The target was a glyoxalase from Propionibacteriales: MNQVVHFEIVGADAARLQAYYAELFGWTYAVGDAVSPEVAAPGTYGFVQAGLNGGVAGGDSARTVIYVGVDDVGLALGHAERLGGKRVFGPLGTPGQLVIGQFTDPAGNLIGVAGSK

The starting binder was a 72-residue helical miniprotein: SDAARRMGERFLENPELARGPFGLQQLRQIYKIFVKEAKASGDDSPETKKLIKQMEELIKEMQKILDEEDAQ

Modelled complex:
């Protein structure tokens, strides 16, 4: 059974969004870069540990994304498409380290997948 | 800031958070941020050097586990 391994919250003003959840939930951030500009604007990725590893970051549209761990991201994206989903991006990243992608399910929800390949 | 230090310490206290490709990548990013911040502030204290070394050791251990899992 594949598990959720990461969460990600994106909004136009990363610093303001990070401050919002710092006040509401006591979250603290180490700010750096996402694995790719496809994920978030450079320099805006606020890494957080909130029971699950996650990020609160900057981007051009507001969204919340979960990432599900898979053995092979390209195969998972292809399977998602055969089931009626649509690929948004990926596979992106470094095989042997972290590879990610995103798709929309048949209802239009944005979902991420992550693996070592 | 103190956030990268605290997150690094939490990874050491809860190594399962660094298991798998995404958890390990987050540890690598926290390590990178912490090392950069320590250099920028001139912090070469024994406590900081120890934390850097401990994170490096955890990264190596978790990468080895990931490589072994990938080979199966």
């Amino acid at each position: 059974m594949n598990q959720v391994v990461h969460f990600e919250i994106v909004g136009a003003d990363a610093a303001r969004l990070q401050a919002y959840y710092a006040e509401l939930f006591g979250w603290t951030y180490a700010v750096g870069d996402a694995v790719s500009p496809e994920v978030a604007a450079p320099g805006t990725y606020g890494f957080v540990q909130a029971g699950l590893n996650g990020g609160v970051a900057g981007g051009d549209s507001a969204r919340t994304v979960i990432y599900v761990g898979v053995d092979d991201v390209g195969l998972a994206l292809g399977h998602a498409e055969r089931l009626g989903g649509k690929r948004v991006f990926g596979p992106l990243g470094t095989p042997g380290q972290l590879v990610i992608g995103q798709f929309t399910d048949p209802a239009g929800n944005l979902i991420g997948v992550a693996g070592s390949k | 800031s103190d956030a990268a230090r605290r997150m690094g310490e939490r990874f050491l206290e809860n190594p399962e958070l660094a298991r798998g490709p995404f958890g390990l990548q987050q540890l690598r990013q926290i390590y990178k941020i912490f090392v950069k911040e320590a250099k920028a502030s001139g912090d070469d204290s024994p406590e900081t050097k120890k934390l850097i070394k401990q994170m490096e050791e955890l990264i190596k251990e978790m990468q080895k586990i990931l490589d072994e899992e990938d080979a199966q």

The site spanned strands and loops of the target. Binder helix 1 lay against target Y29 and the F47–Q49 strand. Helix 2 surrounded target F47 and reached a largely hydrophobic patch of V5, H6, Y67, L98 and A114, while helix 3 met target G96 and S116. All structures and effects on binding were computed rather than measured.

## Mutant 1: A3L/D70Q

In the starting design, the first parent, A3 in helix 1 rested against target Y29, and D70 in helix 3 hydrogen-bonded to target S116. Predicted affinity was far lower for the mutant. L3 added target T28, and Q70 bonded to target S116, including its backbone. These extra contacts did not explain the loss.

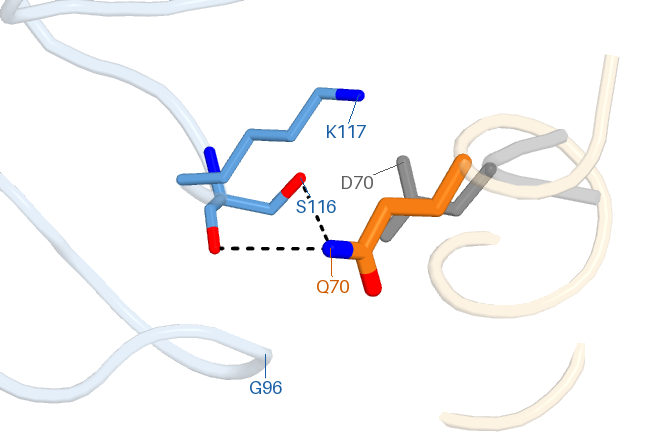
D70Q near target G96, S116 and K117, with the old side chain gray, the new one orange and target residues blue. In every panel, a dashed line is a polar contact in that particular model; the description keeps to bonds found in a majority of the models.

## Mutant 2: Q26F

Q26 in helix 2 touched target F47 and N53 and hydrogen-bonded to the backbone of V48. Phenylalanine gave higher predicted affinity, and this mutant became the parent. The ring kept target F47 and N53 and added H6, Q49 and G54. Broader packing probably outweighed the loss of two hydrogen bonds, the glutamine's own and one from binder M7 to target Q49.

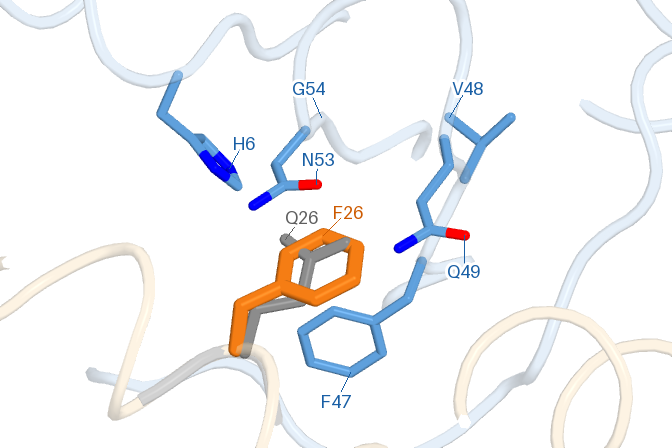
Q26F among target H6, F47, Q49, N53 and G54.

## Mutant 3: A3R

The methyl group of binder A3 lay against target Y29. With arginine there, predicted affinity was much lower. R3 touched target T28 as well, as leucine had, suggesting that this position accommodated bulk poorly. A positive charge near the helix's N-terminus may also have been unfavorable.

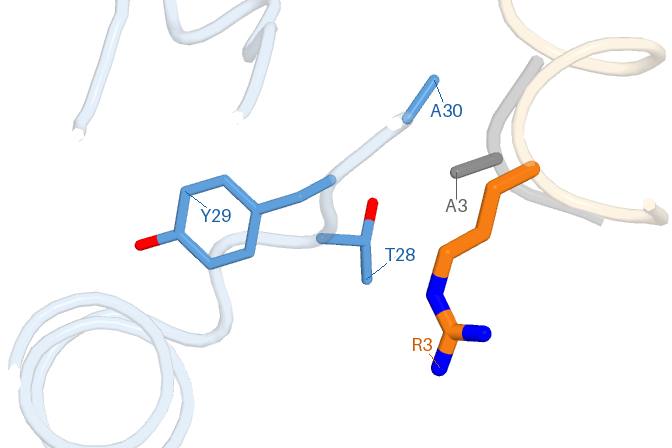
A3R beside target T28, Y29 and A30.

## Mutant 4: A3G/M7L

In helix 1, A3 met target Y29, while M7 spanned target Y29, A30 and F47–Q49. Predicted affinity was essentially unchanged, and the parent was kept. G3 only grazed the target, but L7 preserved all of methionine's partners except Y29, so another aliphatic side chain apparently served.

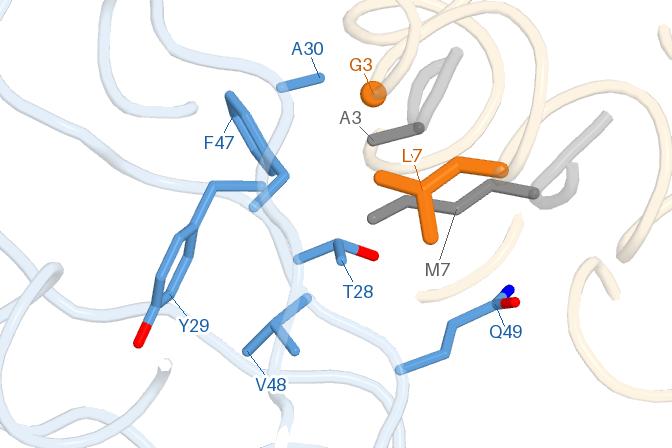
A3G and M7L against target Y29, A30 and F47–Q49.

## Mutant 5: D67Q

D67 in helix 3 made only marginal contact with target G96. The mutation left predicted affinity about level and was not retained. Q67 had no lasting target partner, consistent with a peripheral position where charge mattered little.

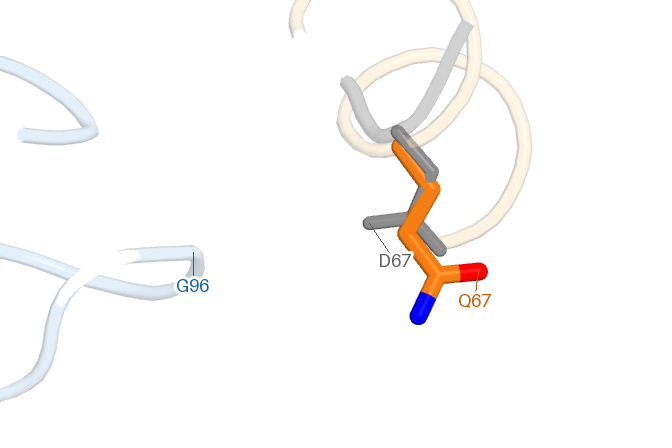
D67Q near target G96.

## Mutant 6: L17S/P21Y

Binder loop residue L17 brushed target Q49 and N53, and P21 in helix 2 sat against target L98, G115 and S116. Predicted affinity was similar, so the parent stayed. S17 made no steady contact, while Y21 kept target S116 and hydrogen-bonded to the backbone of Q97. Gains and losses may have cancelled, since binder F22 also exchanged target H6 and Y67 for G69 and G115.

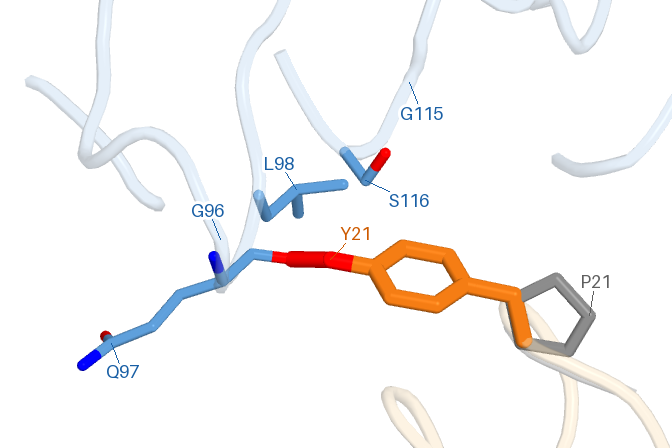
P21Y near target Q97, L98 and S116, with the old binder laid onto the new pose.

## Mutant 7: R10L/F11H

R10 in helix 1 leaned on target Q49, and its neighbor F11 skimmed target Q49 and N53. The pair of mutations gave far lower predicted affinity. The binder could not be placed reliably, leaving no contacts to show which was responsible.

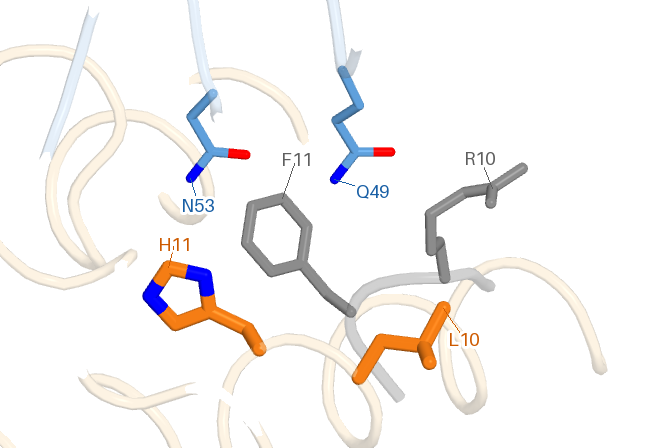
R10L and F11H near target Q49 and N53, laid onto the parent's pose.

## Mutant 8: F26D/I30P

F26 and I30, a turn apart in helix 2, shared target F47, with F26 also covering H6, Q49, N53 and G54. Predicted affinity fell sharply, and no dependable binding geometry emerged. Aspartate would put a charge where a ring had packed, and proline could distort the helix; either might have sufficed.

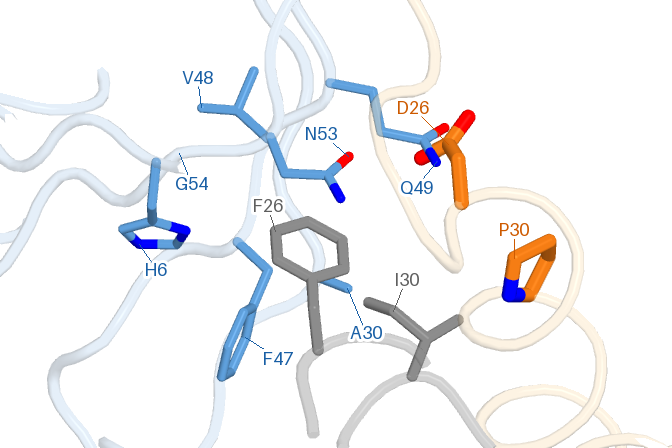
F26D and I30P near target H6, F47 and N53, laid onto the parent's pose.

## Mutant 9: M7P/Q25R

Binder M7 bridged target Y29, A30 and F47–Q49, and Q25 in helix 2 touched target L98. The mutant was much lower in predicted affinity, and its placement was uncertain. Proline plausibly disrupted helix 1 and its packing, although arginine's share could not be separated.

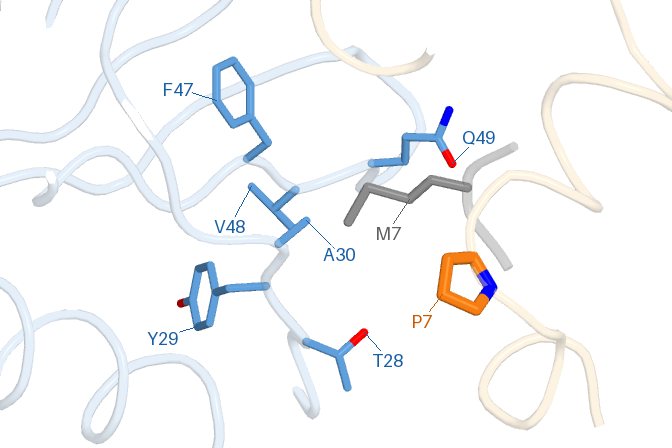
M7P beside target Y29, A30 and F47–Q49, laid onto the parent's pose.

## Mutant 10: I33E/D67Q

I33 in helix 2 nestled against target A30, V31, G32 and F47, whereas binder D67 scarcely reached target G96. Far lower predicted affinity followed. E33 retained only target A30, and Q67 had no stable contact. Because D67Q alone had been neutral, the likely cause was I33E, which set a carboxylate against a nonpolar surface.

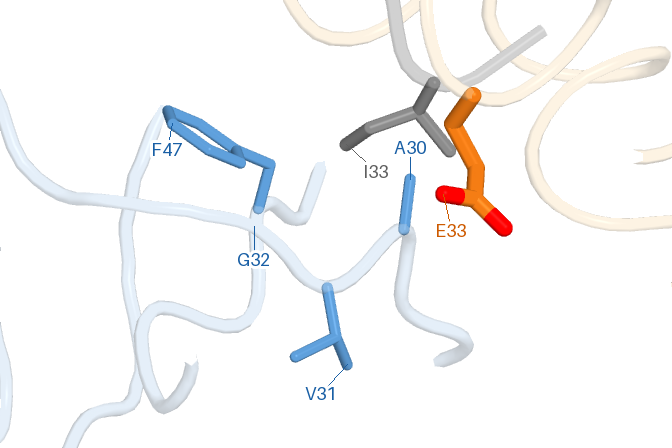
I33E beside target A30, V31, G32 and F47.

## Mutant 11: Q25R/F26L

Binder Q25 contacted target L98, and F26 filled the space among target H6, F47, Q49, N53 and G54. Replacing both lowered predicted affinity greatly. R25 added target V35, but L26 held only F47 and N53, and binder I33 lost target F47. Leucine may have been too small to replace the ring, though arginine could also have contributed.

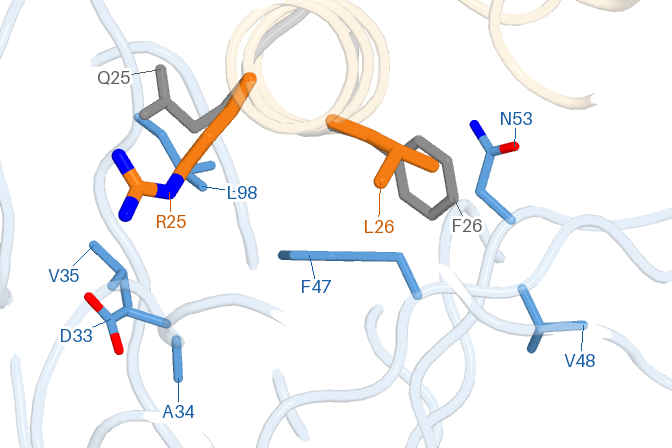
Q25R and F26L among target V35, F47, N53 and L98.

## Mutant 12: F11A/F22M

Binder F11 lay at the fringe of target Q49 and N53, while F22 in helix 2 occupied the patch of target V5, H6, Y67, L98 and A114. Predicted affinity was higher, and both mutations joined Q26F in the parent. A11 had no steady contact, M22 kept the same partners, and binder R6 gained a hydrogen bond to target T28. Flexible methionine may have fitted the patch more easily, but the contacts did not establish which mutation helped.

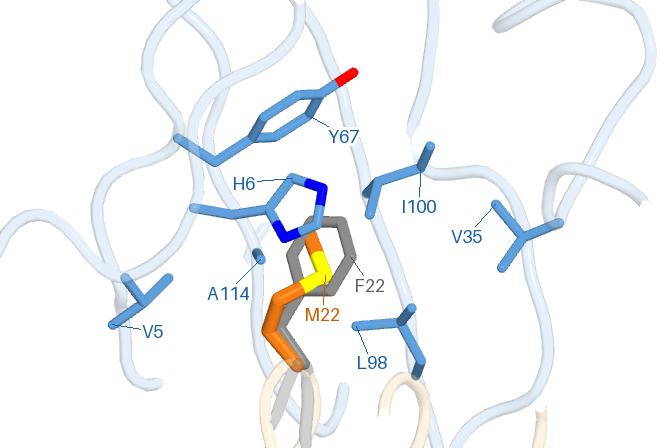
F22M among target V5, H6, Y67, L98 and A114.

## Mutant 13: Q25M/L66S

Binder Q25 now touched target V35 and L98, and L66 in helix 3 met target S116. Predicted affinity hardly moved, and neither mutation was kept. M25 had the same partners as glutamine, while S66 lost contact. Both changes may have been minor, or they may have offset each other.

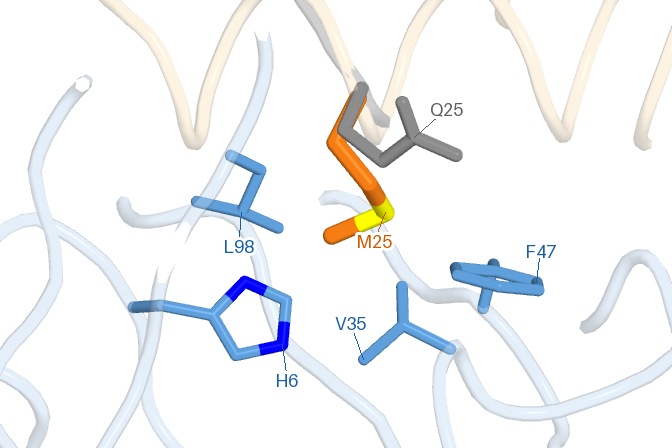
Q25M near target H6, V35, F47 and L98.

## Mutant 14: L17K/Q25W

Binder L17 lightly touched target Q49 and N53, and Q25 lay against target V35 and L98. This combination raised predicted affinity and became the parent. K17 hydrogen-bonded to the backbone of target G51, W25 added target A34 and F47, and binder M7 regained its backbone hydrogen bond to target Q49. The broad indole and the new polar contact were both plausible contributors, but neither was tested alone.

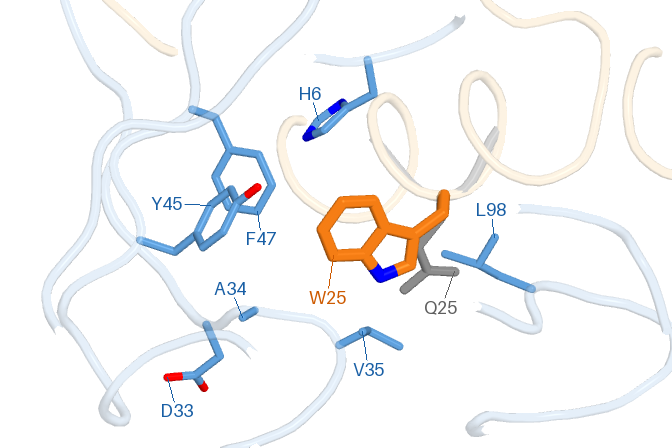
Q25W among target A34, V35, F47 and L98.

## Mutant 15: F26Q/I33L

In helix 2, F26 covered target H6, F47–Q49 and N53, and I33 met target A30, V31 and F47. Predicted affinity dropped far below the parent's, with no trustworthy model of the complex. Restoring glutamine presumably forfeited the earlier aromatic packing, and leucine's different branching may have added to the cost.

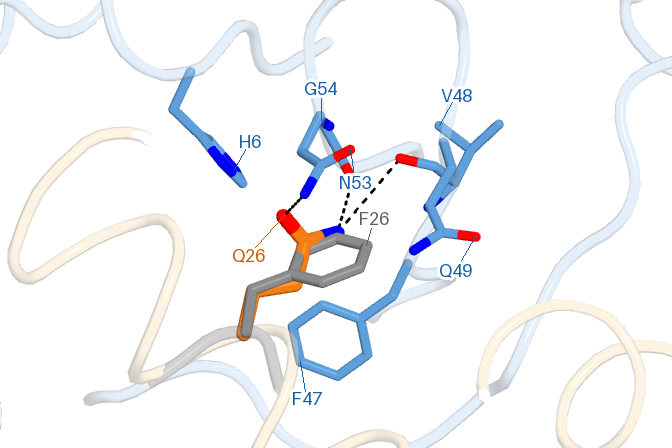
F26Q near target H6, F47, Q49 and N53.

## Mutant 16: M7F/D70N

Binder M7 lay across target Y29, A30 and F47–Q49, with a backbone hydrogen bond to Q49, and D70 bonded to target S116. The result was much lower predicted affinity and an unresolved placement. A rigid ring might not have fitted where methionine and leucine had, but the lost charge at position 70 remained another explanation.

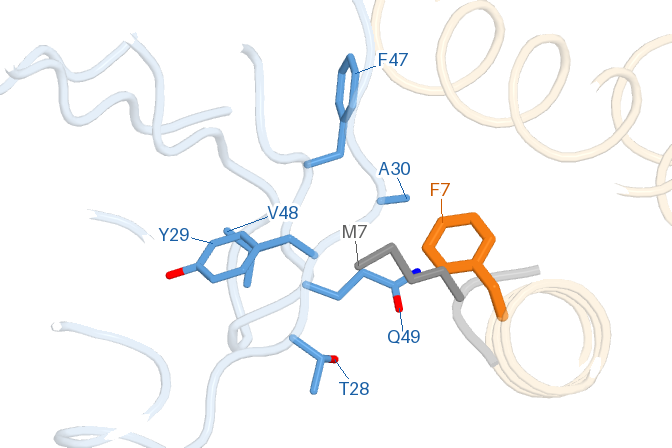
M7F near target Y29, A30 and F47–Q49, laid onto the parent's pose.

## The resulting design

The best design carried F11A/L17K/F22M/Q25W/Q26F, with a confidently modelled interface and far higher predicted affinity than the start: SDAARRMGERALENPEKARGPMGLWFLRQIYKIFVKEAKASGDDSPETKKLIKQMEELIKEMQKILDEEDAQ

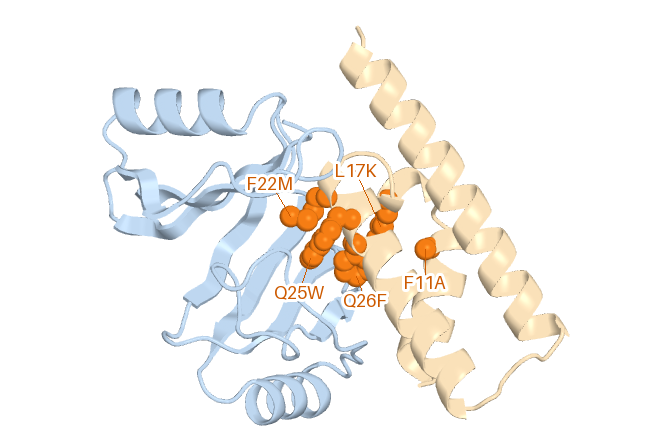
The final complex, with the target pale blue, the binder pale orange and side chains that differ from the start as orange spheres.

The predictions favored a broad hydrophobic face on binder helix 2. The clearest preferences were an aromatic ring at position 26, against target H6, F47 and N53, and a nonpolar side chain such as isoleucine at 33, against target A30, V31 and F47. Methionine at 22 suited the patch around target Y67, and tryptophan at 25 spanned target V35, F47 and L98, although these gains were shared with F11A and L17K, respectively.

On helix 1, the predictions favored a small residue at 3 and methionine or leucine at 7, while positions 66 and 67 on helix 3 appeared tolerant. They argued against arginine at 3 and a negative charge at 33. Less certainly, because the mutations came in pairs, they also disfavored proline at 7 or 30, phenylalanine at 7, arginine at 25, and aspartate or leucine at 26.